# Mutating a minibinder against ZapC

The target is cell division protein ZapC from *Psychromonas ingrahamii*.

Target sequence: MCKKTHRIIDFRPQANWYWLFDHNRAILTLNMGDRVIDIVYKPEMLILKFDQPVFFTIEDVANYMDLFEGPALGDYWPALRSQIILHALVANQFHKPIMPKNWLFESSVGEQPRVHKGDHIILKSSAIKEAKKYFVLDNDENFILCMLIEKSHGLTFNRNFVQFQIVKVTYDKIFATKADCNTLSQYV

Starting binder sequence: NNPGEEKEYTFDFGKLDEENQIFYKEYVLYKLKKETGLEWTDVEKEVKKLKDGTIRLTIRARP

Folding the sequences together gives this model.
């Protein structure tokens, strides 16, 4: 880890970044030249095959850089920040729609918080009673699409989410939001 | 909102070739068009090597 640079400058997009499906490992990858990032989503859940390299577009750079240089992920190490963003890009652009999984999560008590894209939230599994941190990818009036930030989340005695897996839930499942420490600028 | 607007964007890299200078110029123009609705045609770039070996690209654009 210390031998590789984990500088923020090493994770800015380059023209040679591309998506490609690795048939030997049955996984989607983002190739950066000197490293490869694995995308954890199941191939059958993706709307594109990526059988040939698909290079990062200017729009991909814009979407990536909005998060990479924005405040929502500023507390993460650059390598993890990049992985969160790449999974968010895939989840938002190439992932098939998913059904809500409300029954996996405990309903919270009290007032439902306001939630926006880029917020951190806490979800608590109903069976295991384990609370874990998620990153909000998108939301509408009824549902929140979010991604697990922590290494795993025990859902039942037979089922875990792993890091970066996505879930859709209703607002009554949110136990807490991680308010940005700069929240004064957000409410104005 | 500022009528005499030069916009400036600065990016630091470990390595920067000509292809990526063009790539980031295109990114800046895309971002400016999206944000302002205007085509930005007067563009300057500047490349500086910093003390620690970091390469700084500065893009300045005018409408």
């Amino acid at each position: 880890m210390c031998k590789k640079t984990h500088r923020i400058i090493d994770f800015r997009p380059q023209a040679n970044w591309y998506w490609l499906f690795d048939h030997n490992r049955a996984i989607l990858t983002l190739n950066m030249g000197d490293r490869v990032i694995d995308i954890v989503y199941k191939p059958e859940m993706l709307i594109l095959k990526f059988d040939q390299p698909v290079f990062f577009t200017i729009e991909d750079v814009a979407n990536y850089m909005d998060l990479f240089e924005g405040p929502a992920l500023g507390d993460y190490w650059p390598a993890l920040r990049s992985q969160i963003i790449l999974h968010a890009l895939v989840a938002n652009q190439f992932h098939k729609p998913i059904m809500p999984k409300n029954w996996l999560f405990e309903s919270s008590v009290g007032e439902q918080p306001r939630v926006h894209k880029g917020d951190h939230i806490i979800l608590k599994s109903s069976a295991i009673k384990e609370a874990k941190k998620y990153f909000v990818l998108d939301n509408d009036e009824n549902f929140i699409l979010c991604m697990l930030i922590e290494k795993s989340h025990g859902l039942t005695f037979n089922r875990n989410f792993v890091q970066f897996q996505i879930v859709k839930v209703t607002y009554d499942k949110i136990f807490a939001t991680k308010a940005d420490c700069n929240t004064l600028s957000q409410y104005v | 909102n500022n009528p005499g607007e030069e916009k400036e964007y600065t990016f630091d890299f470990g390595k920067l070739d000509e292809e990526n200078q063009i790539f980031y110029k295109e990114y800046v123009l895309y971002k400016l068009k999206k944000e302002t609705g205007l085509e930005w045609t007067d563009v300057e770039k500047e490349v500086k090597k910093l003390k620690d070996g970091t390469i700084r690209l500065t893009i300045r654009a005018r409408p």

Every structure and binding outcome here is computed, and none comes from measurement.

## The binder's helix 1

What is modeled first is Y27F, in the binder's helix 1, and it appears to impair binding. Both rings rest against target I58, V61, A62 and M65. The mutation removes only a hydroxyl, which has no evident hydrogen-bond partner on the target, so the contacts do not explain the loss. The starting design remains the parent sequence.

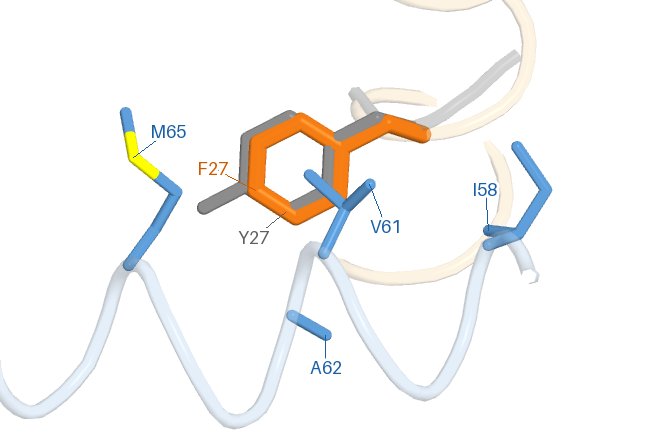
Y27F with target I58, V61, A62 and M65, showing the old side chain in gray, the new one in orange and target residues in blue. Here and below, any dashes link polar atoms that lie close in one sampled model; some don't hold up in repeat predictions, and the text doesn't count them.

Introducing N20T in the same helix is predicted to raise binding. Asparagine hydrogen-bonds to target Q14 and to the backbone of target A15. Threonine keeps the A15 bond and still leans on Q14, though without bonding to it here. The backbone of binder K15 now bonds to Q14, binder F23 reaches target F56, and binder Y30 leaves target E59. A compact polar side chain may let this target loop settle closer. N20T joins the parent sequence.

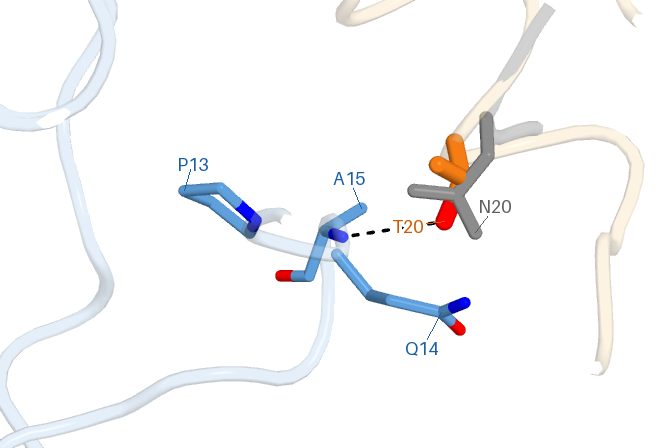
N20T with target P13, Q14 and A15.

E19V with Y27I, both in helix 1: predicted binding deteriorates sharply versus the parent sequence. V19 rests on target A15, which glutamate only grazed. Y27 covered target V61, A62 and M65, whereas I27 meets I58 and V61. Binder F11 also loses M65, and binder F23 loses target Q14 and F56. A short, branched side chain may cover the target helix poorly, but neither mutation is isolated. Both are dropped.

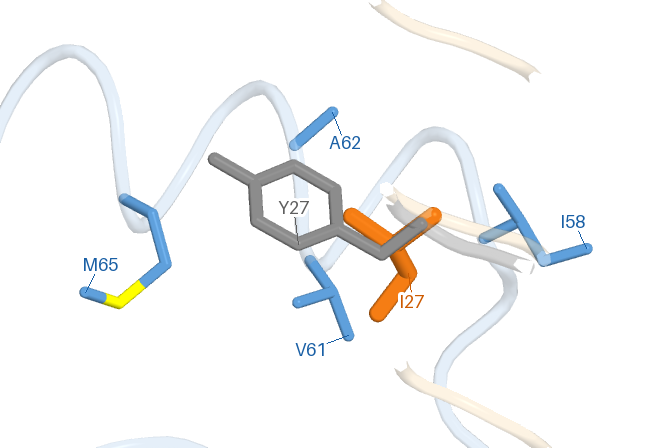
Y27I with target I58, V61, A62 and M65.

The next model combines E26K in helix 1 with D42V in strand 2, and it appears to enhance binding slightly. Lysine lies against target I58 as glutamate did, and position 42 has no lasting target contact in either form. Shedding negative charge might suit a site that includes target D10 and E59, but no new contact shows this or singles out either mutation. Both are carried forward.

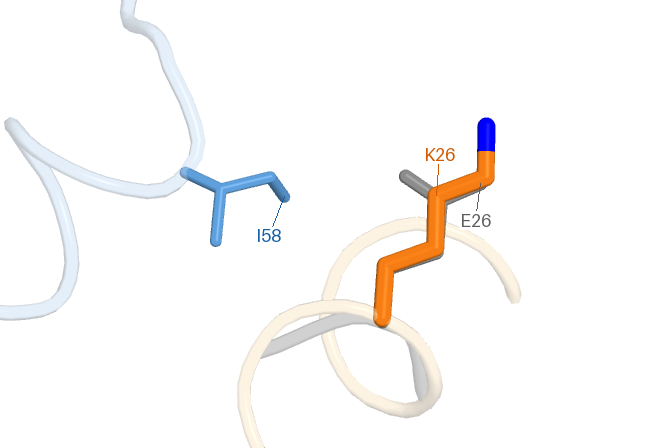
E26K with target I58.

Introducing L29K in helix 1 and E44K in strand 2 is expected to leave binding intact. Neither position engages the target steadily before or after, and the added positive charge brings no evident benefit. The parent sequence stays as it is.

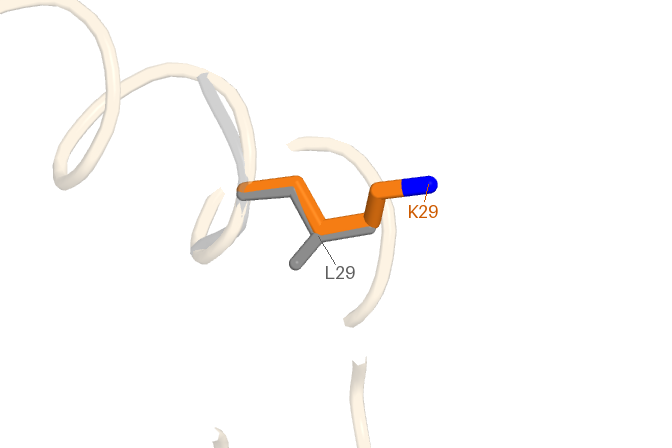
L29K, with no target residue near enough to draw.

## The strands and the helix beside them

F11K, in strand 1: predicted binding holds steady versus the parent sequence. Phenylalanine sat against target M65. Lysine instead lies along target R12 and E69, forming a salt bridge with E69, while binder G14 gains a backbone hydrogen bond with target I9. These gains may be offset by the lost hydrophobic contact and the nearby positive charge of R12. F11 is retained.

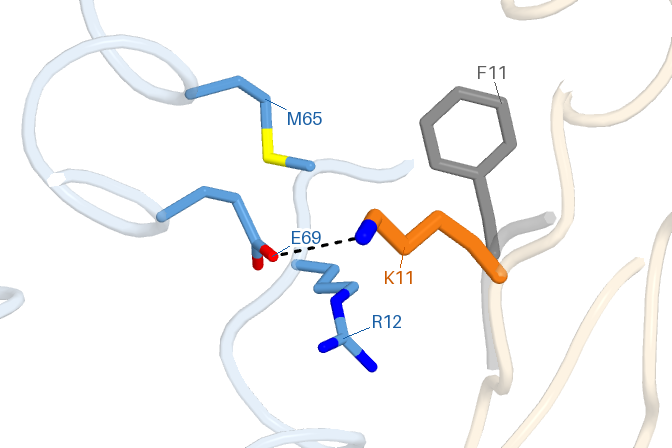
F11K with target R12, M65 and E69.

Modeled here are Y27L in helix 1 and T54Y in strand 3, and together they appear to impair binding. Y54 settles on target I9, which threonine hardly reached. L27 keeps target V61 and A62 but loses M65, as does binder F11, and binder F23 slips off target Q14 and A15. A new salt bridge from binder K31 to target D66 does not rescue the variant, which is dropped. The resemblance to the Y27I variant points to position 27, though T54Y may contribute.

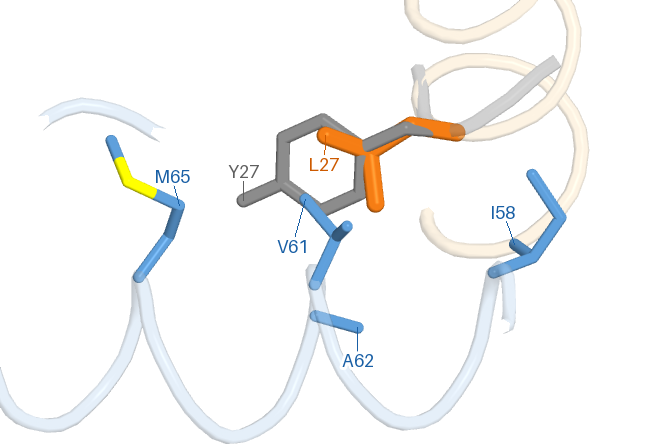
Y27L with target I58, V61, A62 and M65.

Introducing F23L in helix 1 with T54K in strand 3 is predicted to leave binding about the same. F23 touched target Q14, A15, F56, T57, I58 and V61, while leucine keeps only V61. K54 meets target I8, and the backbones of binder G14 and K15 bond to target D10. Either these additions compensate or the ring's broad reach is dispensable. The pair is not adopted.

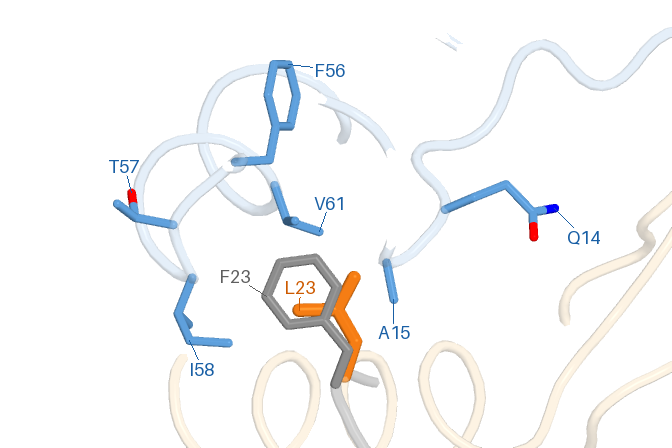
F23L with target Q14, A15, F56, T57, I58 and V61.

D12Q in strand 1 with K26L in helix 1: computed binding stays level with the parent sequence. Binder position 12 hydrogen-bonds to target R12 through its backbone, which glutamine can do as well as aspartate. Leucine takes over lysine's contact with target I58, suggesting that lysine's hydrocarbon stem already serves there. Neither mutation is kept.

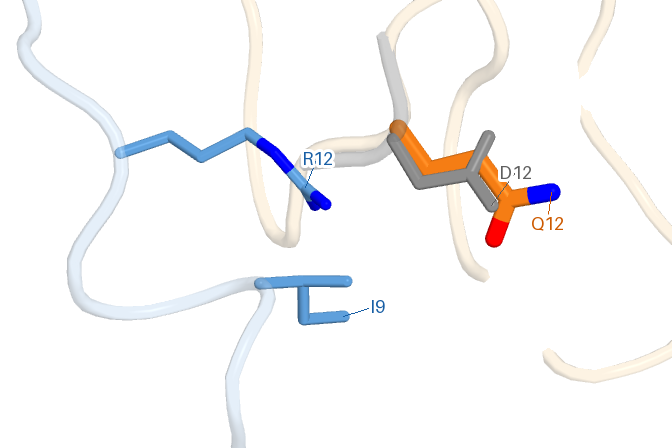
D12Q with target I9 and R12.

What is modeled in this case is D12Y, and it probably impairs binding. The backbone hydrogen bond from strand 1 to target R12 survives the change to a bulky ring, so the contacts offer no explanation. D12 stays.

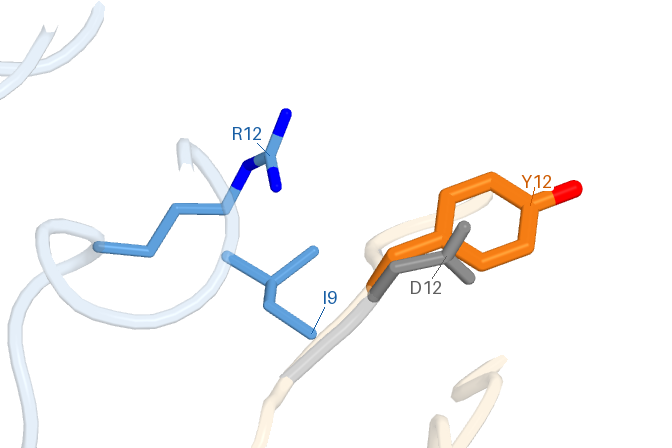
D12Y with target I9 and R12.

Introducing I22L in helix 1 is expected to leave binding unchanged. Neither isomer makes lasting contact with the target. Contacts appear elsewhere, including a backbone bond between binder G14 and target I9, but without clear benefit, and I22 remains.

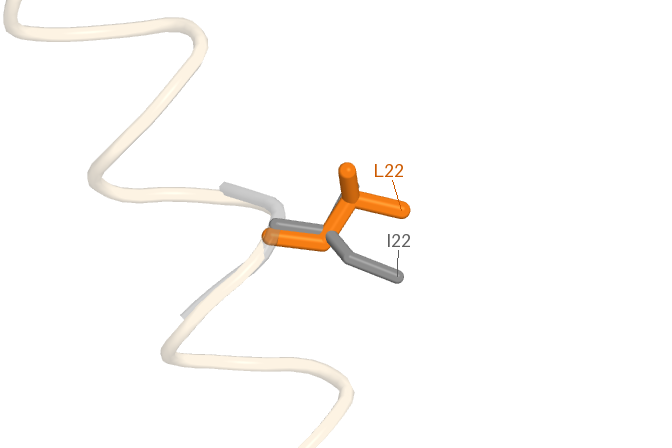
I22L, with no target residue close enough to show.

F23I, in helix 1: predicted binding holds steady. Of the ring's partners, isoleucine retains just target A15 and I58, while binder K31 forms a salt bridge with target D66. A smaller hydrophobic side chain seems adequate between the target's loop and helix. The parent sequence is unchanged.

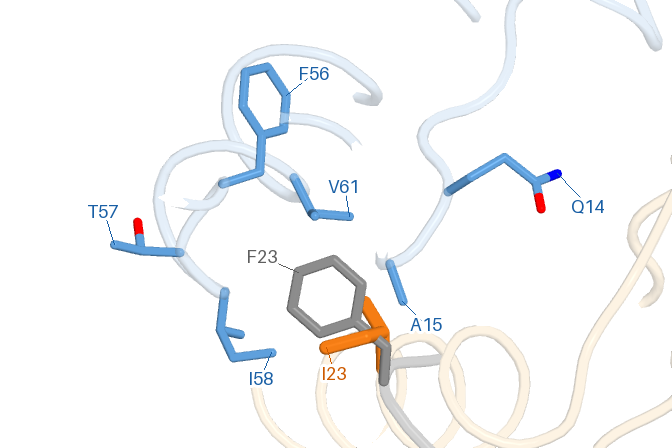
F23I with target Q14, A15, F56, T57, I58 and V61.

This variant models F13H in strand 1, and it appears to leave binding unaffected. Histidine lies against target R12 as phenylalanine did and adds a hydrogen bond to target Q14. That bond may only repay the cost of taking a polar ring out of water. The mutation is not carried forward.

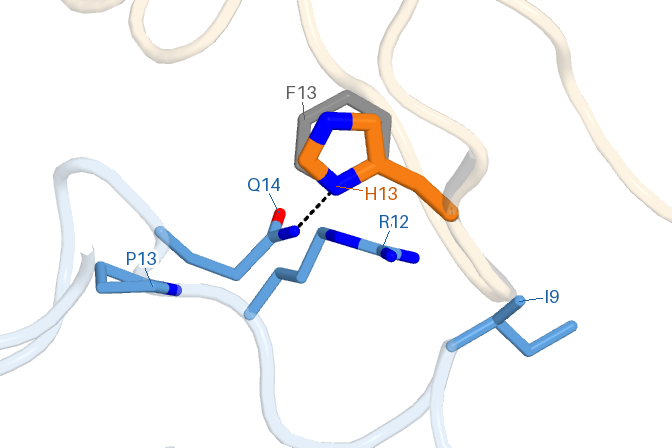
F13H with target I9, R12, P13 and Q14.

## Helix 1 and the loop leading into it

Introducing F23L alone is predicted to raise binding slightly. Leucine touches target A15 and V61, giving up the ring's contacts with Q14, F56, T57 and I58. It still spans the target's loop and helix and may fit that space more easily, although the contacts do not establish why. The earlier pairing with T54K was neutral, so the advantage seems easily masked. F23L enters the parent sequence.

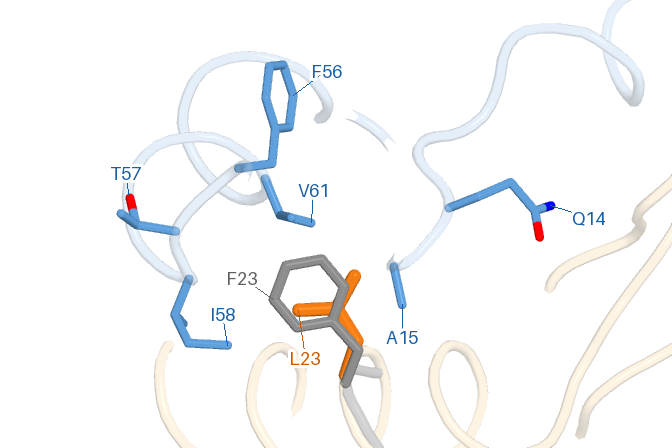
F23L with target Q14, A15, F56, T57, I58 and V61.

K26M, in helix 1: modeled binding is about level with the parent sequence. Methionine rests on target I58, as glutamate, lysine and leucine all do, so this contact seems to need little more than a stretch of hydrocarbon. K26 is retained.

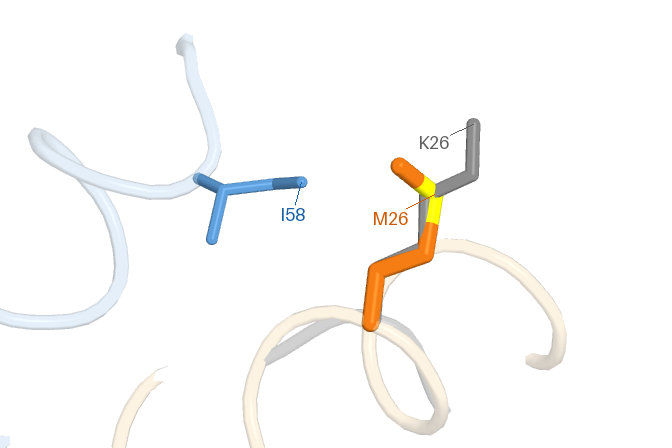
K26M with target I58.

What is modeled here is G14E, in the binder's loop, and it appears to impair binding. Glycine only brushed target R7, I9 and D10. Glutamate forms a salt bridge with R7 but also brings its charge close to D10. That repulsion, or the loss of glycine's backbone freedom, may outweigh the bridge. G14 stays.

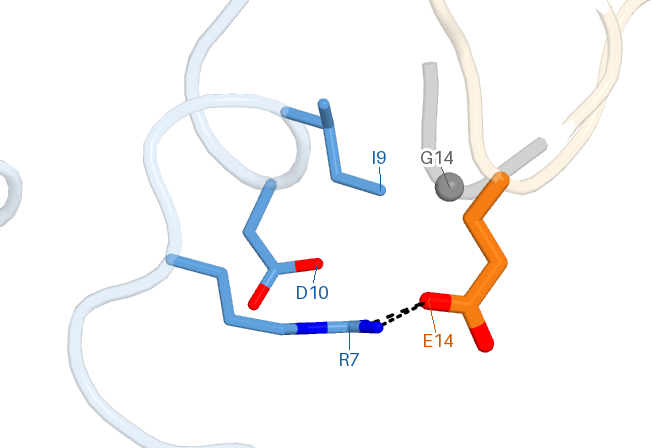
G14E with target R7, I9 and D10.

## The whole interface

The best design carries N20T, F23L, E26K and D42V. It is predicted to bind far better than the start, and its interface is modeled with confidence.

Final binder sequence: NNPGEEKEYTFDFGKLDEETQILYKKYVLYKLKKETGLEWTVVEKEVKKLKDGTIRLTIRARP

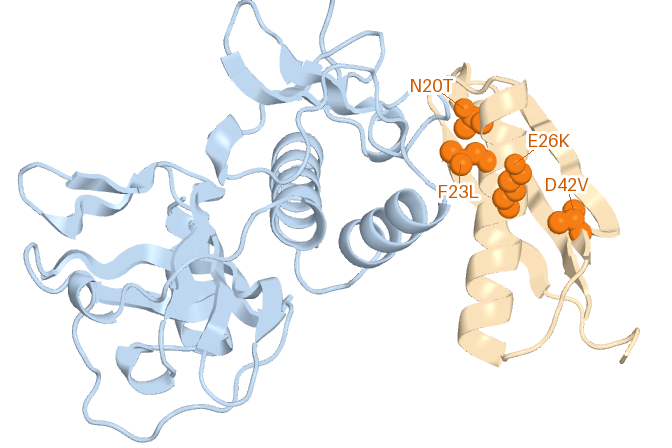
The final complex, with the target in pale blue, the binder in pale orange and side chains that differ from the start as orange spheres.

Along the target helix, the predictions favor broad hydrophobic cover: binder Y27 on target V61, A62 and M65, supported by binder Y30, never varied, on I58 and A62. Binder F11 adds to the cover of M65, though lysine is tolerated in its place. Position 23 favors leucine by a small margin and needs no ring, while position 26 accepts several side chains that reach target I58.

Along the target loop, the predictions favor a small polar threonine at binder position 20, which in the final model bonds to target Q14 and the A15 backbone. Binder Y24, also never varied, bonds to the backbone of target P13, and the backbones of binder D12 and K15 hold target R12 and Q14. Either phenylalanine or histidine at binder position 13 can lie against R12.

The models argue against replacing binder Y27, even with phenylalanine, against glutamate at position 14, and probably against tyrosine at position 12. An extra salt bridge or hydrogen bond does not by itself bring better predicted binding to this target.